Fitting a helical minibinder to a homeodomain-like protein from Streptomyces

A binder for this site on a Streptomyces homeodomain-like domain-containing protein must cover a strip of alanines, valines and leucines while accommodating the charged residues around it. Burying nonpolar surface is generally favorable, but side chains must fit the available space, and charges drawn out of water need partners.

The target sequence is: MIEEEVQRVVDAVNAVRVIEDPERRGRAITQLLKAQSEGEPDLREERRRIVLDWRAEVPPVSFRVIATRLGVSLGTVQDIVRGHSGPWGNRRKPKKGEAEPEAPEGA

The starting 94-residue minibinder is: SPISLRELLEEALELVDERLAGGKASEEFKRRLKELLDKVGEAVEEYKGTEKAVIIAIAAFIILRKYFAAKSGRASKKMLKRLRKQVKKLIKQV

In silico complex, binder last:
């Protein structure tokens, strides 16, 4: 179960948070945050590939079903599909009154 | 007896090296990763509140990333080399 695997990481993080000495605890938390930052792009790309694979099915898995499967909003699914790799992967938001971009909804 | 952090990290390194050498993300490979995560759980109980807990937490995150990559079949050489470097860095700390 993916939830069980994630729980192992949560438990290990909590083991750091109970370090009694605040200086040692703070250094350990800083190291964890750096390690998390290094791994975040890989996880975001993995999630995006999963979503794109679902969209490539015949028939495509709808955005609403994807949102339910991931436990996120429809807007988040839209961002995942549009914001591929890279820190600047999303489009500029339309200003009020601009033509709407292609909507990913309804699938 | 105490969980050997070095042995846990060396098994994690072996799994990365097997993938870099062309090994597939077989069901056995995924099972070995899940077993490592279970050993992380045991190590958490043994070492919580100590400085070694940070090594365990970072290792757990690395192993989880490898587990997800193995389930998808989409581990690039660049990602695997990054994971190898991170595991080797942890081994130097134990």
């Amino acid at each position: 179960m993916i939830e069980e695997e994630v729980q192992r990481v949560v438990d290990a993080v909590n083991a750091v948070r109970v370090i009694e000495d605040p200086e040692r605890r703070g250094r350990a938390i800083t190291q964890l945050l750096k390690a998390q930052s290094e791994g975040e792009p890989d996880l975001r790309e993995e999630r995006r590939r999963i979503v794109l694979d679902w969209r490539a099915e015949v028939p495509p898995v709808s955005f609403r079903v994807i949102a339910t499967r991931l436990g996120v909003s429809l807007g988040t699914v839209q961002d995942i599909v549009r914001g591929h790799s890279g820190p600047w992967g999303n489009r500029r938001k339309p200003k009020k009154g601009e033509a709407e971009p292609e909507a990913p909804e309804g699938a | 007896s105490p969980i050997s952090l070095r042995e846990l990290l060396e098994e994690a390194l072996e799994l990365v090296d097997e993938r870099l050498a062309g090994g597939k993300a077989s069901e056995e490979f995924k099972r070995r990763l899940k077993e490592l995560l279970d050993k992380v759980g045991e190590a958490v109980e043994e070492y919580k509140g100590t400085e070694k807990a940070v090594i365990i937490a970072i290792a757990a995150f690395i192993i989880l990333r490898k587990y997800f990559a193995a389930k998808s079949g989409r581990a690039s050489k660049k990602m695997l080399k990054r994971l190898r470097k991170q595991v080797k860095k942890l081994i130097k700390q134990v």

Every structure here, and every gain, loss or neutral effect, is a computational estimate rather than a measurement.

The binder's third helix lies along the nonpolar strip, with its second and fourth helices adding contacts on either side. Each design makes substitutions in the template, meaning the best binder so far, and is compared with it. Substituted positions always belong to the binder.

Lys48→Asn + Phe68→His + Arg74→Asn is predicted to diminish binding sharply. In the template, loop residue Lys48 rests against target Ala15 and Val18, Phe68 grazes the surface, and Arg74 lies along target Arg49 while forming a salt bridge with Asp53. Asparagine cannot supply that charge, but the design has no reliable placement on the target, so the cause remains uncertain.

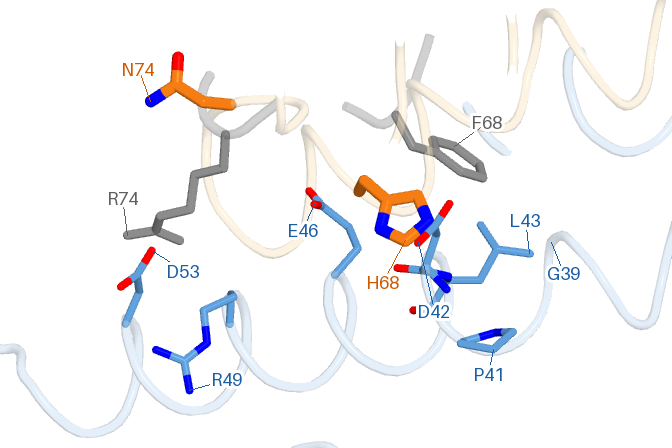
Phe68→His and Arg74→Asn, laid onto the template's pose near target Leu43, Glu46, Arg49 and Asp53, with old side chains gray, new ones orange and target residues blue. Dashes in these pictures mark polar contacts in a single prediction; the discussion ignores those that don't recur across predictions.

With Gly49→Asp + Val54→Ile, affinity is expected to be greatly reduced. Loop residue Gly49 makes a backbone hydrogen bond to target Ala15, and Val54, in the third helix, meets target Ala28 and Gln31. The new complex is too uncertain to read, though a side chain might disturb the loop and isoleucine might crowd the helix.

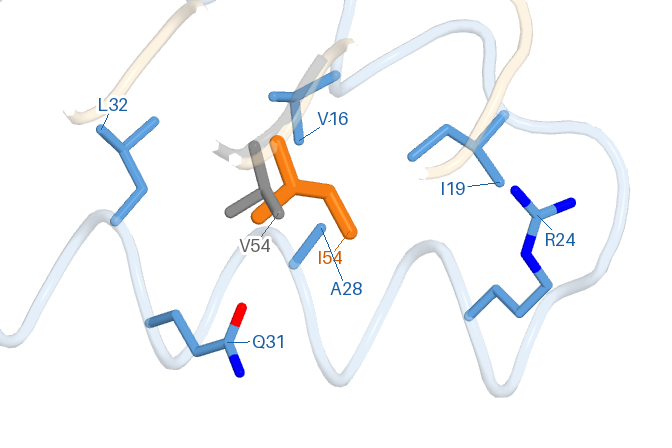
Val54→Ile near target Ala28, Gln31 and Leu32.

Phe61→Trp + Met79→Glu is predicted to diminish binding. Phe61 spans target Ala35, Gln36, Gly39 and Leu43, whereas tryptophan keeps only Gln36 and Leu43, suggesting a poorer fit. In the fourth helix, glutamate replaces a neutral contact with target Asp42 by a like charge. Binder Glu51 gains a salt bridge to target Arg27, while binder Arg74 loses its own to Asp53.

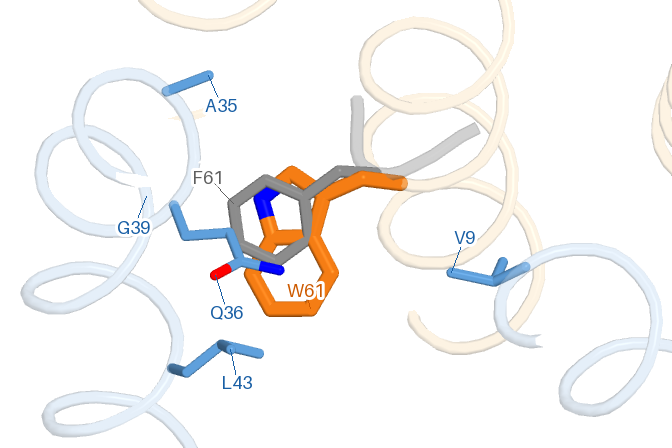
Phe61→Trp among target Ala35, Gln36, Gly39 and Leu43.

Reduced affinity is expected for Asp38→Lys + Val44→Glu + Ala69→Val. Reversing the charge at position 38, in the second helix, removes a salt bridge with target Arg8. Glu44 keeps valine's contacts with target Asp11 and Ala12 but brings an acid beside an acid, while position 69 still only brushes target Glu46. Binder Lys34 and Leu37 also lose hold of target Glu4 and Arg8, respectively, so poorer charge matching is a plausible cause.

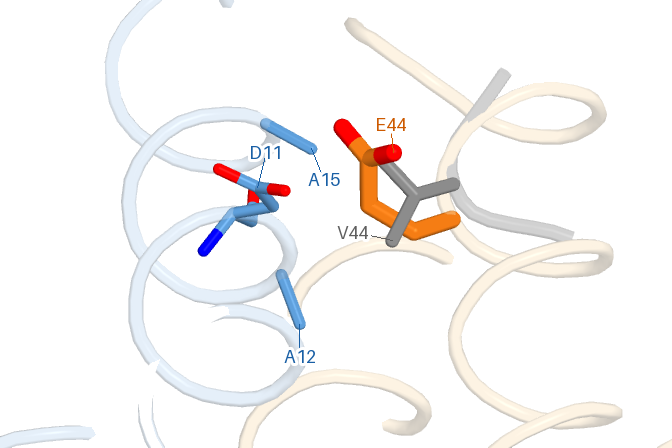
Val44→Glu beside target Asp11, Ala12 and Ala15.

Asp38→Tyr + Val44→His + Gly49→Val is predicted to diminish binding. Tyrosine lacks the charge to pair with target Arg8, histidine puts a polar ring where valine meets target Ala12, and the loop loses glycine's flexibility. Without a dependable model of the complex, these remain possibilities.

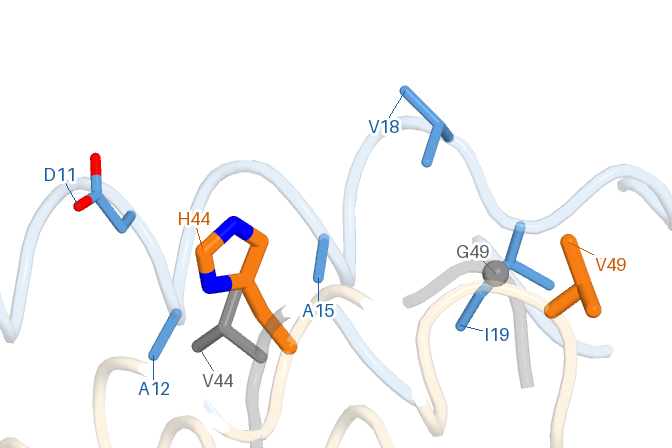
Val44→His and Gly49→Val near target Asp11, Ala12, Ala15 and Val18.

A large reduction in affinity is expected from Ala53→Gly + Leu64→Trp + Ser72→Asp. No convincing arrangement emerges, but each change in this helix carries a risk. Glycine removes the methyl group touching target Ala15 and Val16, tryptophan adds bulk against target Glu5, Val6 and Val9, and aspartate faces target Glu46 where serine offered a hydrogen bond.

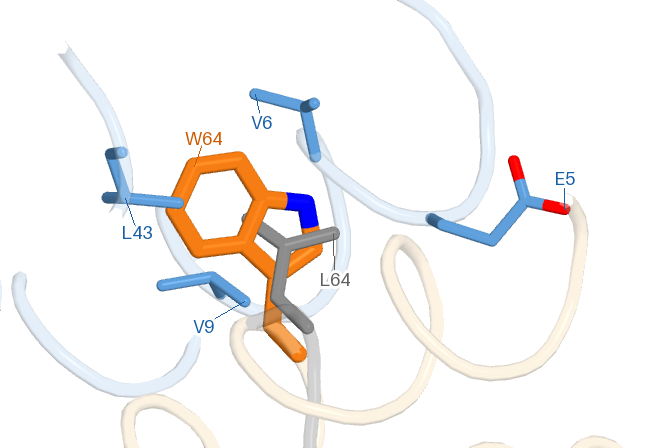
Leu64→Trp near target Glu5, Val6, Val9 and Leu43.

Lys48→Ala + Ala57→Ser is predicted to leave binding essentially unchanged. Ala48 retains target Ala15 but lets go of Val18, and Ser57 keeps alanine's contacts with target Ala12 and Leu32. The long lysine appears dispensable, and serine seems small enough to fit.

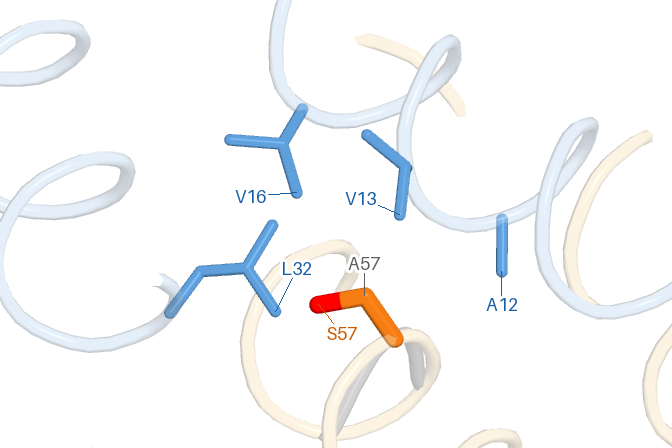
Ala57→Ser beside target Ala12, Val13, Val16 and Leu32.

For Ala60→Leu + Arg65→Phe + Ile91→Arg, the prediction is strongly diminished binding, with no trustworthy pose. Ala60 sits against target Val9, where leucine may not fit. Arg65 runs past target Gly39 and Leu43 to a salt bridge with Asp42, which phenylalanine cannot form. Ile91 has no lasting target contact to lose.

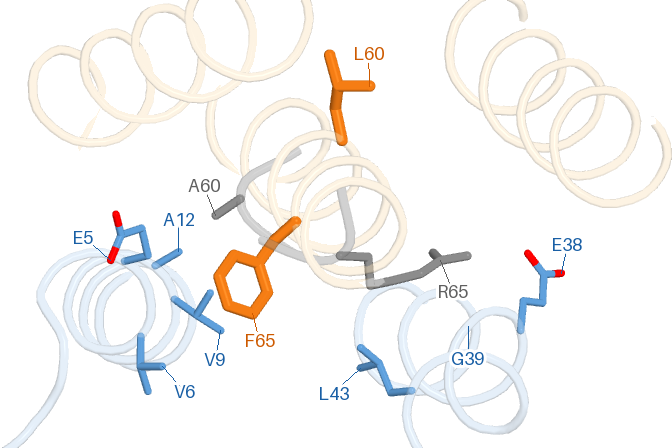
Arg65→Phe and Ala60→Leu near target Val9, Gly39 and Leu43.

Lys34→Arg + Phe61→Val is expected to reduce affinity. Arginine preserves the charge that pairs with target Glu4, whereas valine is probably too short to cover the surface under the phenylalanine ring. The placement is too uncertain to confirm either point.

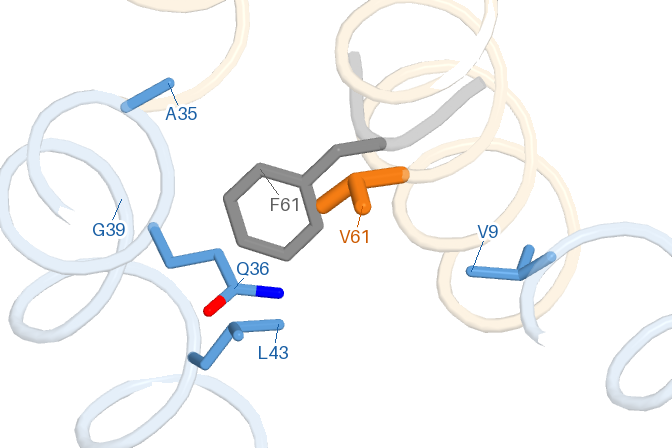
Phe61→Val near target Ala35, Gln36, Gly39 and Leu43.

Binding is predicted to diminish greatly with Val40→Ile + Ala60→Tyr + Arg65→Lys, and the new contacts cannot be established. Val40 only skims target Arg8 and Ala12, and lysine retains the charge that arginine presents to target Asp42. Tyrosine is the most drastic change and may leave too little room for target Val9.

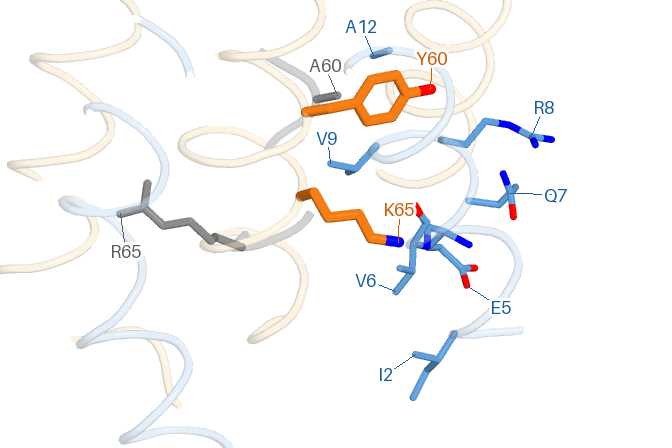
Arg65→Lys and Ala60→Tyr, laid onto the template's pose, with target Glu5, Arg8, Val9 and Ala12.

Glu51→Gln + Ala57→Trp is expected to reduce affinity. Neutral glutamine gives up the salt bridge to target Arg24 and makes only glancing contacts. Tryptophan keeps target Ala12 and Leu32 and also reaches Val9, Val13, Ala35 and Gln36. Touching more of the target is no guarantee of improvement: the lost charge pair, crowding by the ring, or both may outweigh it.

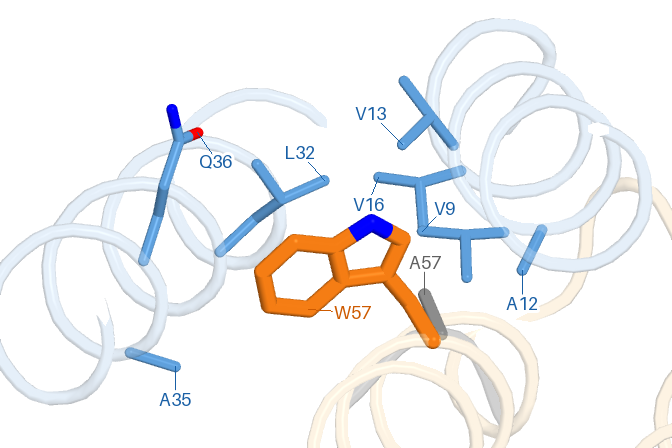
Ala57→Trp among target Val9, Ala12, Val13, Leu32, Ala35 and Gln36.

Diminished binding is predicted for Ile56→Gly + Ala57→Val, which yields no settled pose. Ile56 hardly reaches target Ala12, but glycine there could destabilize the helix. Branched valine may fit less easily than alanine or serine against target Ala12 and Leu32.

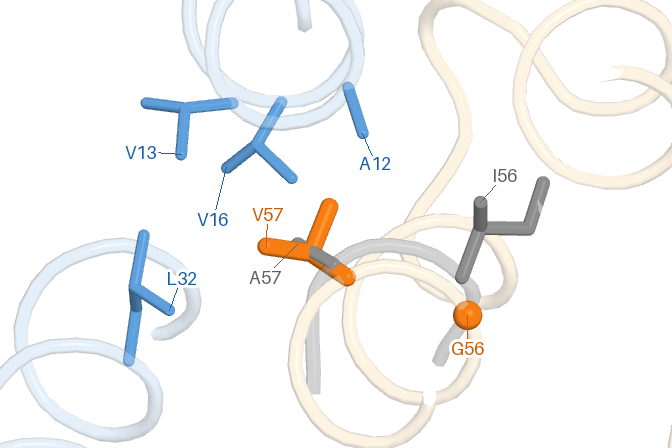
Ala57→Val and Ile56→Gly near target Ala12, Val16 and Leu32.

Glu51→Arg + Phe61→Tyr is expected to reduce affinity. Arginine would confront target Arg24 with a like charge in place of a salt bridge, and tyrosine would add a hydroxyl to the ring near target Gly39 and Leu43. Neither can be singled out, as the binding geometry is unresolved.

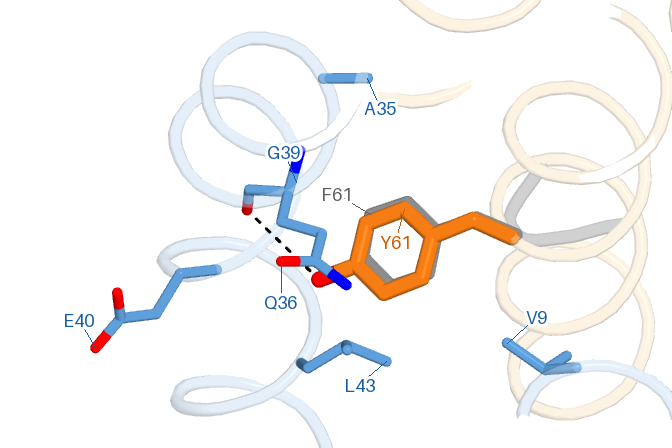
Phe61→Tyr near target Gln36, Gly39, Glu40 and Leu43.

Phe68→Thr + Lys71→Arg + Arg74→Trp is predicted to boost binding. At the end of the third helix, threonine trades phenylalanine's faint contacts for a hydrogen bond to target Glu46, and Arg71 just reaches target Glu5. In the adjoining loop, Trp74 gives up the Asp53 salt bridge but lies across target Glu45, Glu46 and Arg49, whose carbon chains can support a flat ring. Binder Ala69 adds a backbone hydrogen bond to Glu46, and binder Ser72 nestles against the same residue. A closer fit around this glutamate plausibly explains the gain, and all three substitutions enter the template.

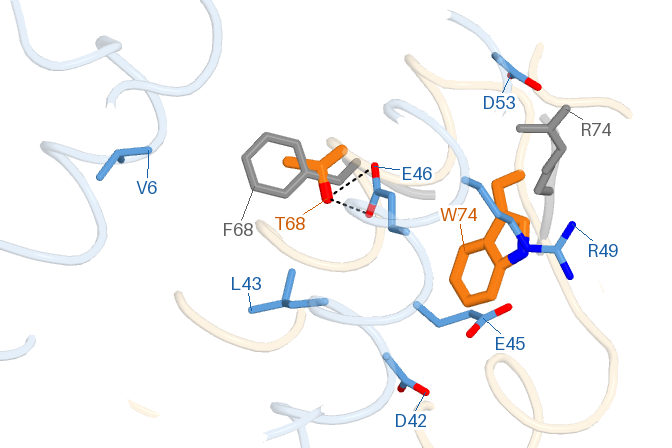
Arg74→Trp and Phe68→Thr around target Glu45, Glu46, Arg49 and Asp53.

Val54→Leu + Ala60→Met + Phe61→Pro is expected to reduce affinity severely. Leu54 extends from target Ala28 to Gln31 and Leu32, and Met60 from target Val9 to Arg8. Proline, however, abandons the ring's whole patch, touches Val9 instead and probably distorts the helix. Nearby, binder Leu64 loses target Val9, and binder Lys34 and Tyr67 lose polar links to target Glu5.

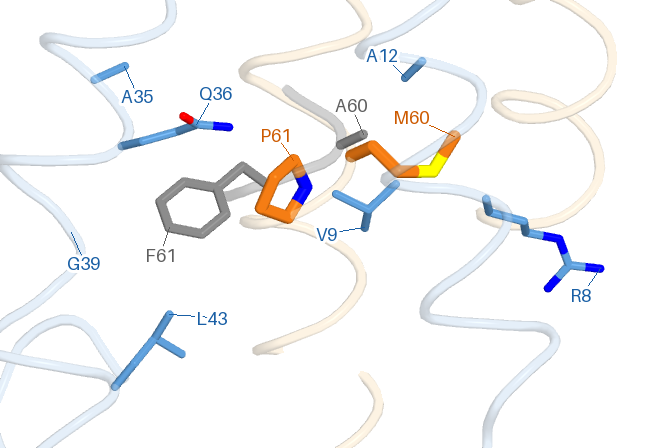
Phe61→Pro and Ala60→Met with target Arg8, Val9, Ala35 and Leu43.

Leu20→Lys + Leu64→Met is predicted to boost binding substantially. Loop position 20 has no persistent target contact before or after. Met64 keeps target Glu5 and Val9 but releases Val6, and its unbranched chain may adapt better than leucine or tryptophan. Target Glu5 gains a salt bridge with binder Arg71 while losing its polar links to binder Lys34 and Tyr67, and binder Ala57 slips off target Leu32. These exchanges do not clearly explain so large a gain, and an indirect contribution from Lys20 is possible. Both substitutions join the template.

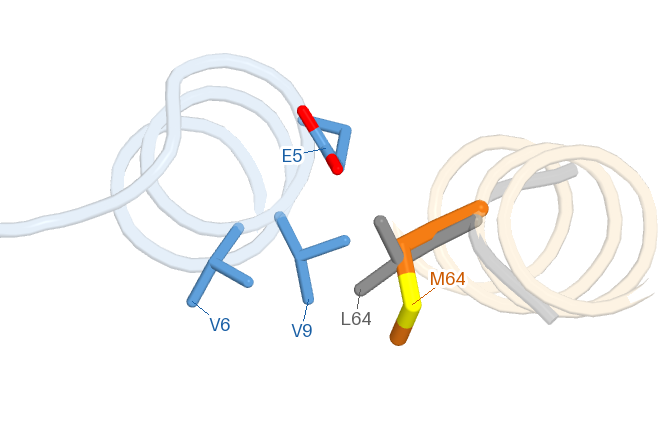
Leu64→Met beside target Glu5, Val6 and Val9.

With Gly49→Asp + Ile58→Asn, reduced affinity is expected. Asp49 touches target Val18, but the backbone hydrogen bond to Ala15 disappears. In the third helix, polar asparagine only grazes target Ala35, against which isoleucine sat firmly. Either loss could matter, and the template stays as it is.

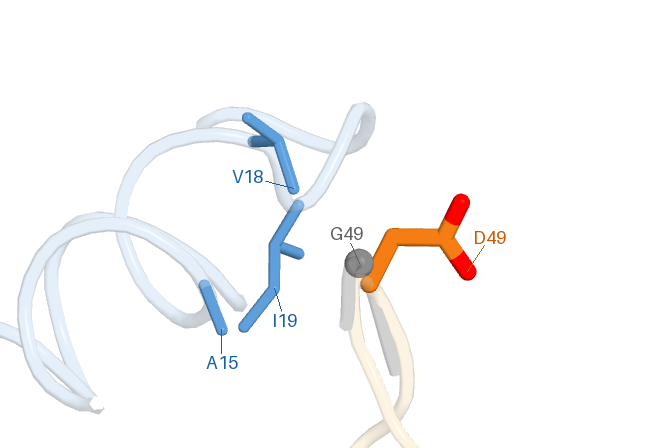
Gly49→Asp near target Ala15, Val18 and Ile19.

The best design overall carries Leu20→Lys + Leu64→Met + Phe68→Thr + Lys71→Arg + Arg74→Trp. It has a confidently modelled interface and is expected to enhance affinity greatly over the starting binder.

Its sequence is: SPISLRELLEEALELVDERKAGGKASEEFKRRLKELLDKVGEAVEEYKGTEKAVIIAIAAFIIMRKYTAARSGWASKKMLKRLRKQVKKLIKQV

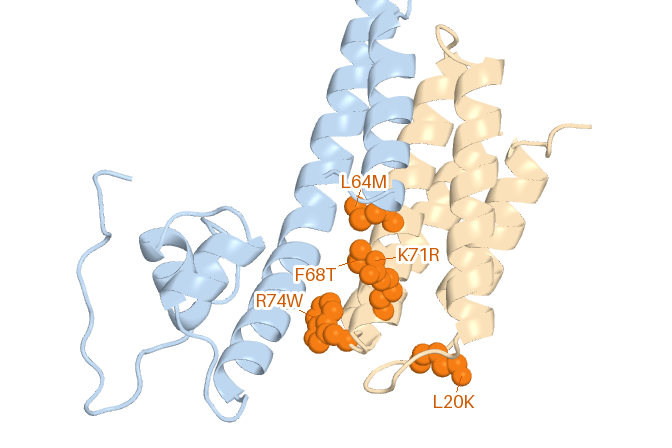
The final complex, with the target pale blue, the binder pale orange and side chains that differ from the start as orange spheres.

Because substitutions were always made in groups, the preferences of single positions are inferences. Along the nonpolar strip, the predictions favor a close fit: binder Ala53 against target Ala15 and Val16, alanine or serine at 57 against Ala12, and Ala60 against Val9. Binder Val44, Val54 and Ile58 supply moderate nonpolar bulk, Phe61 covers the patch from target Ala35 to Leu43, and flexible Met64 meets target Glu5 and Val9. Binder Gly49 keeps the backbone link to target Ala15.

At the edges, the predictions favor complementary charges: binder Lys34 with target Glu4, Asp38 with Arg8, Glu51 with Arg24, Arg71 with Glu5, and both Arg65 and Arg82 with Asp42. Target Glu46 is best served by small hydroxyl-bearing side chains at binder positions 68 and 72, with a broad aromatic ring at 74 alongside. They disfavor enlarging binder positions 54, 57 or 60, replacing Gly49 or Phe61, putting glycine or proline in the third helix, and placing acids opposite target Asp11, Asp42 or Glu46.